Student: The target is Immediate-early protein 2 from Streptomycetaceae: MPFFSLERTVPLSVEETWRRLTRWPRHGDAVPLTRVTSVPPGPTREGTRVVARSGLGPLAFEDPMEVTVWRPPVDGEPGLCRLEKRGRVILGWAQIEVRPGPGGRTRVEWQEDLRIRFLPSLFDDVVRHTSRTVFGRALNHLLRRP

The starting minibinder is: EEEDEEEDEENEEEEEEEEAEENPRTLRIFPPMLPYALRLLRASGGNEAELELVKIILVMKVQVASQ

In silico complex, binder last:
Amino acid sequence: MPFFSLERTVPLSVEETWRRLTRWPRHGDAVPLTRVTSVPPGPTREGTRVVARSGLGPLAFEDPMEVTVWRPPVDGEPGLCRLEKRGRVILGWAQIEVRPGPGGRTRVEWQEDLRIRFLPSLFDDVVRHTSRTVFGRALNHLLRRP
Amino acid sequence: EEEDEEEDEENEEEEEEEEAEENPRTLRIFPPMLPYALRLLRASGGNEAELELVKIILVMKVQVASQ
Repeated sequence: MPFFSLERTVPLSVEETWRRLTRWPRHGDAVPLTRVTSVPPGPTREGTRVVARSGLGPLAFEDPMEVTVWRPPVDGEPGLCRLEKRGRVILGWAQIEVRPGPGGRTRVEWQEDLRIRFLPSLFDDVVRHTSRTVFGRALNHLLRRP
Repeated sequence: EEEDEEEDEENEEEEEEEEAEENPRTLRIFPPMLPYALRLLRASGGNEAELELVKIILVMKVQVASQ
């Protein structure tokens, strides 16, 4: 079960929704103090690494992720992307699904199984709430920008 | 109007985000997390993994506060 989920329904095609959510560098525009790159550059595929770097100068950390499932939407079929976290401290996975919804709209599900090593479960509610707020605003930003 | 159940779920997530912004519980819990991580860092002798934990907490605090 994921640590949290975000859901949105948007008046965009499935293909356009997918394109907006999988422009990895744009995720850096949506999250404060963060830059996101994909390695290698170019079209995403299984094995692509998506690396988020957050912070300022020496007070920065990375959240390296690997695309382990890449199924773009085809002919109205759902799109699915799975990212496995590959860092030492930020662990878990993220998953993005886009599917057709009613009235020509698109349903988005963003699931995050986020675990921070060394941090006791006592802090889970704070981490969940904080992460959900930051990622929720980022998701809104991505979906509103062509 | 009764179709609003789907809208209620979206509003539910939106309300949670609003509640997070307005709920002081989140702000009160945040300070104990940093002292805890600093104690781990000191106990580890400055290990890079524990230093990374401290950085994550500091950055999360800034991200929430600035937005």

Tutor: Every structure and outcome here is computed, not measured.

Student: Binder E17 on helix 1 has no steady contact, Y36 touches target P120 and F123, and Q63 hydrogen-bonds to target T34 and P32's backbone. After E17M+Y36H+Q63N, is attachment predicted to improve?

Tutor: No, it is predicted to attach far less well, with no reliable placement. Histidine offers less hydrophobic surface, and asparagine may fall short of glutamine's partners.

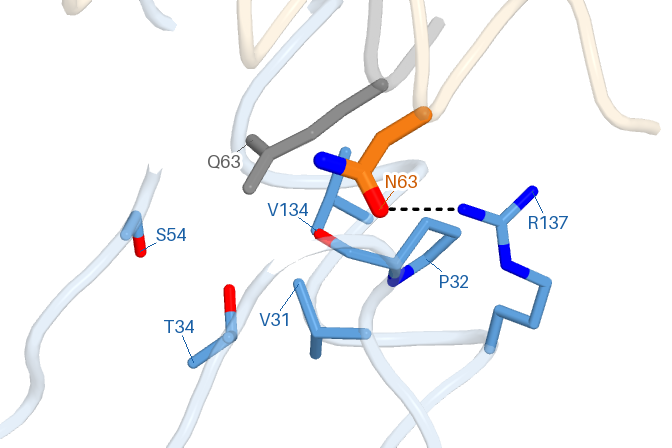
Q63N near target P32 and T34, with the old side chain gray, the new one orange and target residues blue. Each close-up shows one of several predicted models, with close polar atoms joined by dashes; the text counts only contacts that most of the models share.

Student: Y36 sits on helix 3, while A49 on helix 4 touches target F118. Does Y36F+A49S sacrifice predicted strength?

Tutor: Yes, heavily, and no dependable pose emerges. Losing tyrosine's hydroxyl or adding one at 49 could be responsible.

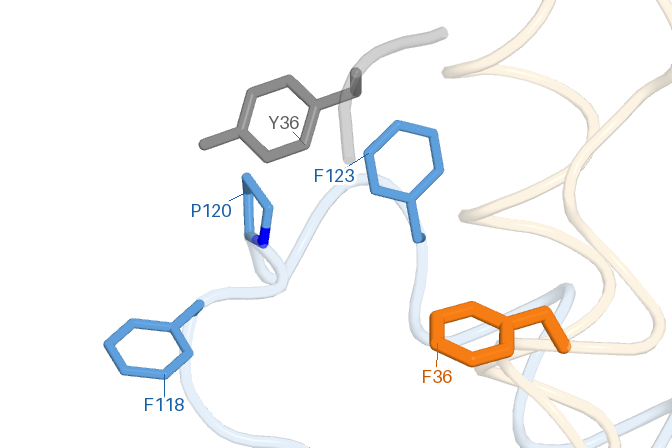
Y36F, overlaid on the parent's pose, near target F118, P120 and F123.

Student: Loop residue F30 touches target V126; K55 hydrogen-bonds to the backbone of target P58 and A60. Before I order F30M+Y36F+K55H, is it expected to hurt binding?

Tutor: Yes, predicted binding suffers badly, leaving placement uncertain. Histidine may not reach those backbone groups, though Y36F is also a recurring suspect.

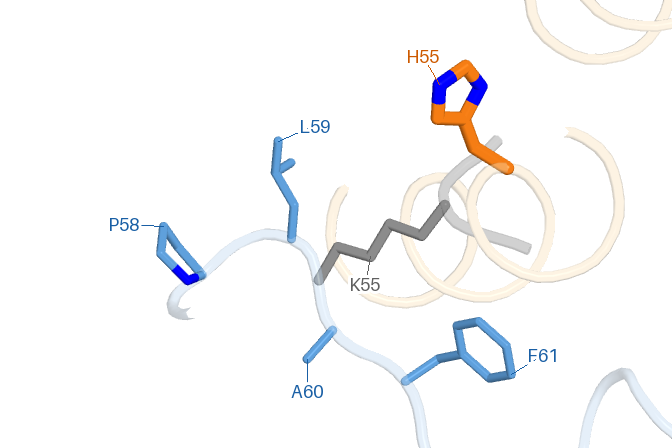
K55H, overlaid on the parent's pose, near target P58, L59, A60 and F61.

Student: A20 lacks steady contacts, M33 rests against target L119 and F123, and A49 meets F118. Is A20S+M33Y+A49V likely to be stickier?

Tutor: No, likely far less sticky, without a trustworthy pose. A rigid tyrosine may fit poorly where flexible methionine nestles.

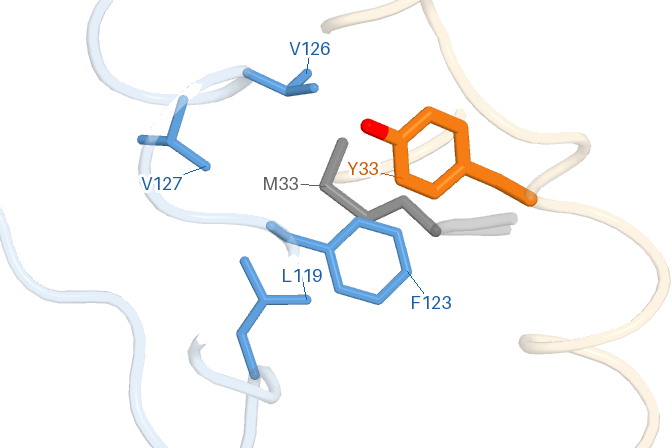
M33Y near target L119, F123, V126 and V127.

Student: On helix 4, I56 contacts target F61, V89 and I90, and V64 contacts target T130. With I56M+V64T, do we lose predicted affinity?

Tutor: Yes, it falls steeply, and docking is unresolved. Methionine changes the shape and threonine adds polarity, so either could disturb nonpolar packing.

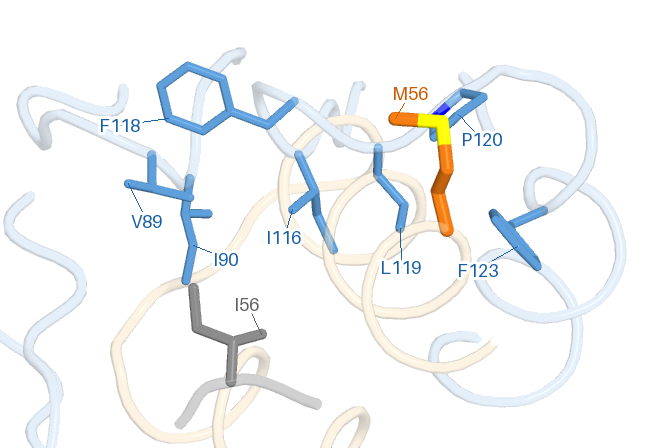
I56M, overlaid on the parent's pose, near target V89, I90 and I116.

Student: A49 lies against target F118, while L53 only grazes target V89 and I116 through F118. Does A49E+L53E become less sticky in the model?

Tutor: Yes, less sticky, and it adopts a different pose. Both glutamates form salt bridges with target R88; E53 also touches target F61 and V89 and hydrogen-bonds to E62's backbone. These may not repay the cost of placing charge against a greasy surface.

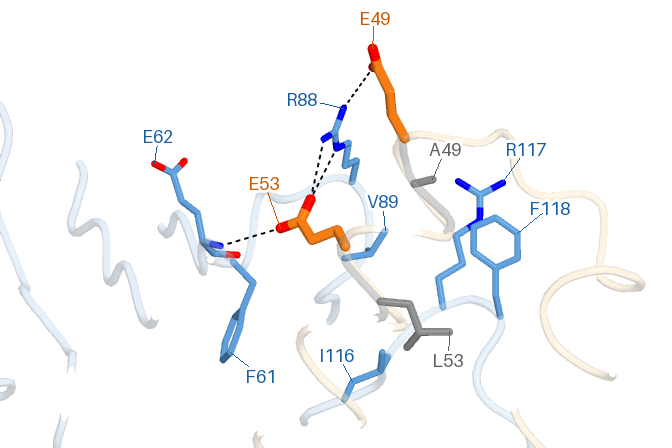
L53E and A49E near target F61, E62, R88, V89 and F118.

Student: E10 and A20 on helix 1 make no lasting contact. Is E10R+A20E predicted to attach better?

Tutor: No, about as before. The pose shifts, but neither new residue engages the target, which probably explains the tolerance. The parent stays.

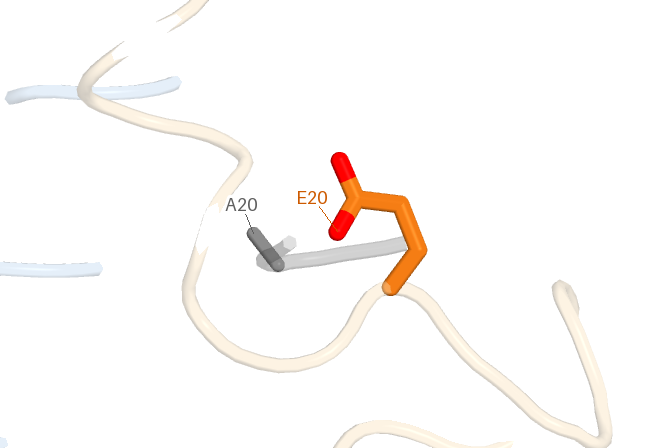
A20E, with the parent overlaid on the new pose and no target residue close enough to draw.

Student: E13 and E21 have no steady partners, but E52 leans on target F61 and V89. Does E13K+E21T+E52N sacrifice modelled strength?

Tutor: Yes, a great deal, with no settled pose. Asparagine is shorter and favors helices less, though the helix 1 substitutions could contribute.

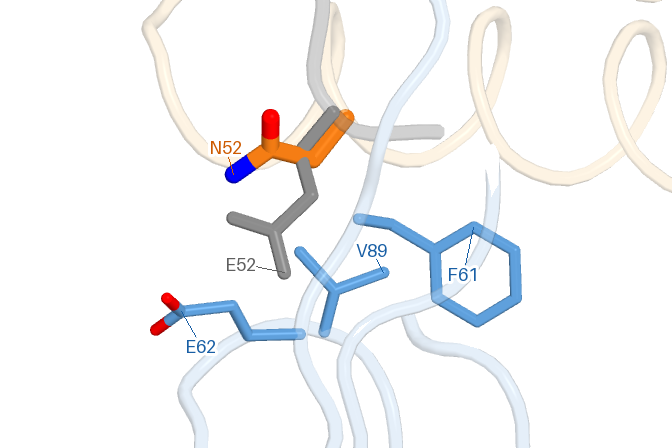
E52N near target F61, E62 and V89.

Student: E16 and helix 2's T26 also lack steady partners. Is E16A+T26M+E52R, which again alters the contact with target F61 and V89, predicted to hurt?

Tutor: Yes, predicted binding suffers severely, and placement is unreliable. Arginine at 52 might be repelled by nearby target R88.

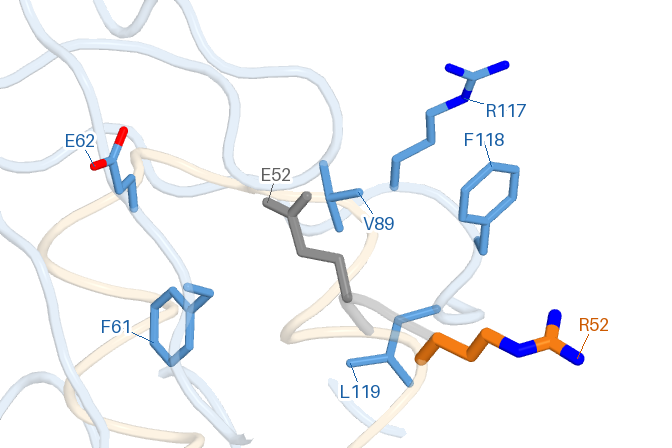
E52R, overlaid on the parent's pose, near target F61, E62, V89 and R117.

Student: K55 and Q63 hydrogen-bond to target loops, while S66 just brushes target P32. Is K55L+Q63L+S66R likely to be stickier?

Tutor: No, likely much less sticky, with no convincing pose. Leucine side chains cannot make those hydrogen bonds, a plausible cause.

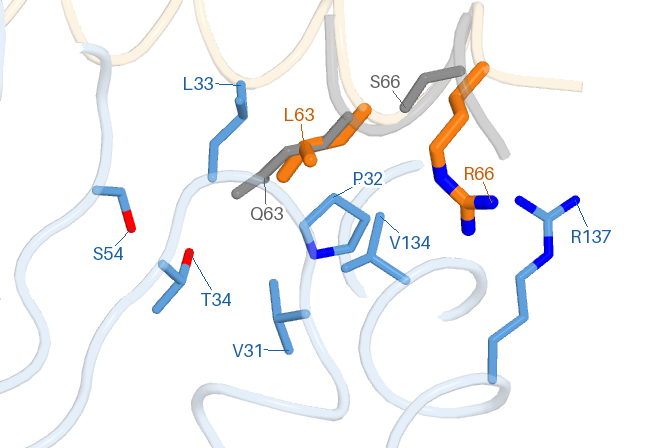
Q63L and S66R near target P32, T34 and R137.

Student: Y36 covers target P120 and F123, and L53 skims the patch around F118. Do we lose predicted affinity with Y36L+L53T?

Tutor: Yes, it drops sharply, and the pose is uncertain. Both side chains shrink, perhaps leaving that hydrophobic surface poorly covered.

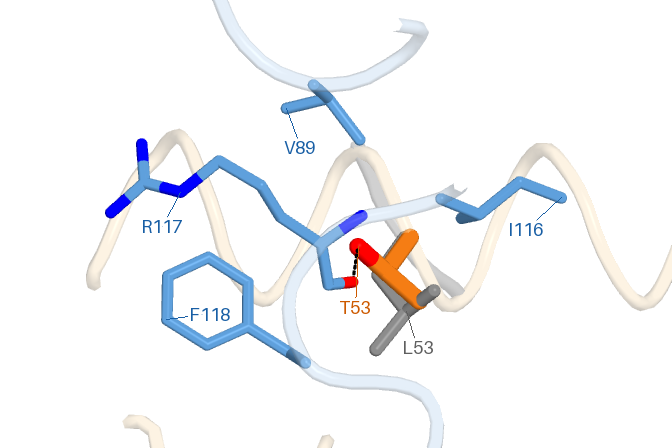
L53T near target V89, I116, R117 and F118.

Student: E50 touches target F118, and Q63 bonds to target P32 and T34. Is E50G+Q63N expected to be less sticky?

Tutor: Yes, far less in the model, with no firm placement. Glycine removes a packing side chain and may loosen helix 4, while asparagine again shortens the reach at 63.

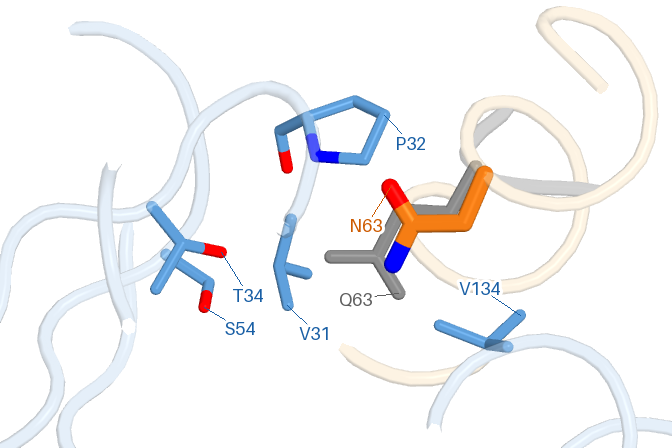
Q63N near target V31, P32, T34 and V134.

Student: Loop residue E7 has no steady contact, and L53 only skirts target V89 and F118. Does E7N+L53K attach better in the prediction?

Tutor: No, it is predicted to attach far less well, without a credible pose. Every polar replacement at 53 so far accompanies a loss, suggesting that leucine matters despite its light contact.

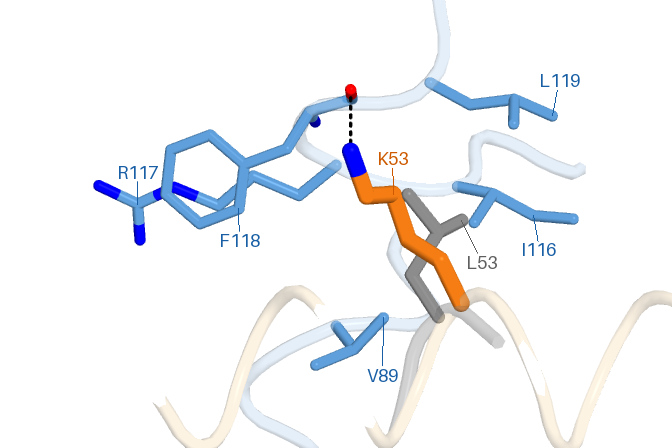
L53K near target V89, I116, R117 and F118.

Student: E1 has no steady partner, and V59 on helix 4 meets target G55 and F61. Does E1D+V59F sacrifice predicted strength?

Tutor: No, predicted strength improves, and this candidate becomes the parent. F59 lies against target S54 and F61, while D1 stays unengaged, so the larger aromatic surface is the likelier, though unisolated, cause. Q63 gains target V134 but loses its bond to T34. V62 leaves target L33, and Q67's backbone bond to target R137 disappears.

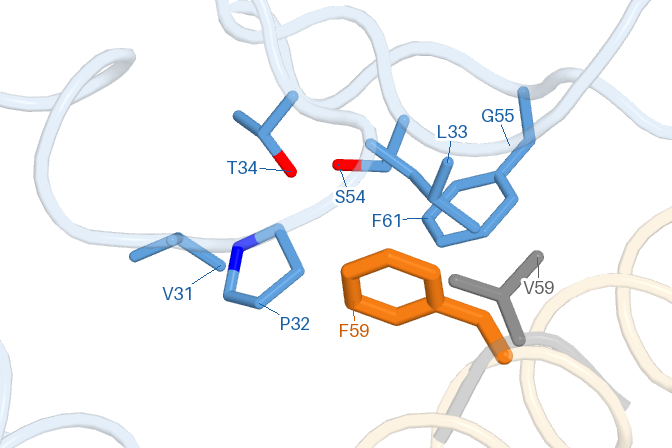
V59F near target S54, G55 and F61.

Student: In this parent, A49 and E50 touch target F118, while E52 touches target V89 and forms a salt bridge with R88. Is A49D+E50V+E52T expected to hurt binding?

Tutor: No, it is predicted to help, so all three carry forward into the new parent. D49 pairs with target R88 and R117 and contacts V89 and F118. V50 keeps target F118, and T52 keeps V89.

The pose shifts: Y36 hydrogen-bonds to target F118's backbone, L53 settles against F118, and I56 reaches target I116, while F30 leaves target V126. Aspartate plausibly takes over the charge pairing from position 52, with valine suiting the aromatic neighbor, but the credit cannot be divided.

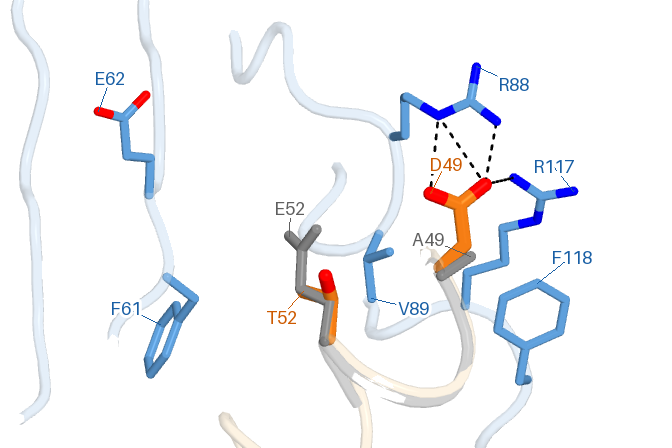
A49D and E52T near target R88, V89, R117 and F118.

Student: E2 and E19 lack steady contacts, while loop residue D4 now forms a salt bridge with target R144. Is E2T+D4K+E19N likely to be stickier?

Tutor: No, likely unchanged, so the parent stays. None of the new residues holds a contact, and F30 regains target V126 as the pose shifts. The lost salt bridge may be dispensable, or offset by that packing.

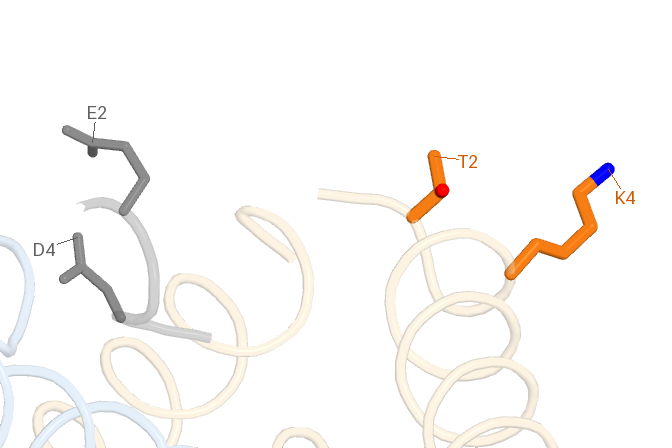
D4K and E2T, with the parent overlaid on the new pose and no target residue close enough to draw.

Student: Which design is best overall?

Tutor: The one carrying E1D+V59F+A49D+E50V+E52T, predicted to bind far better than the start, with a well-defined interface: DEEDEEEDEENEEEEEEEEAEENPRTLRIFPPMLPYALRLLRASGGNEDVLTLVKIILFMKVQVASQ

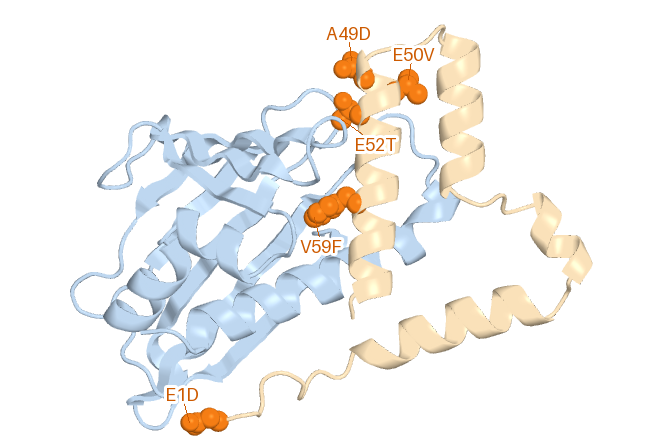
The final complex, with the target pale blue, the binder pale orange and side chains differing from the start as orange spheres.

Student: What does this target want from a binder?

Tutor: The predictions favor broad hydrophobic coverage from helices 3 and 4. Binder M33, Y36, L40, V50 and L53 cover the target patch of F118, L119, P120 and F123. I56 and aromatic F59 meet target F61, while M60 and V64 rest on the target helix around T130.

Around that core, they favor precisely placed polar groups: aspartate at 49 facing target R88 and R117, threonine at 52 beside V89, and Y36, K55 and Q63 hydrogen-bonding to the target backbone at F118, P58 and P32, respectively.

They argue against replacing those three hydrogen-bonding residues, making 53 polar, or putting glycine at 50 or arginine at 52. Salt bridges alone appear insufficient, as A49E+L53E illustrates. Since every candidate combines substitutions, these preferences for individual positions remain inferences.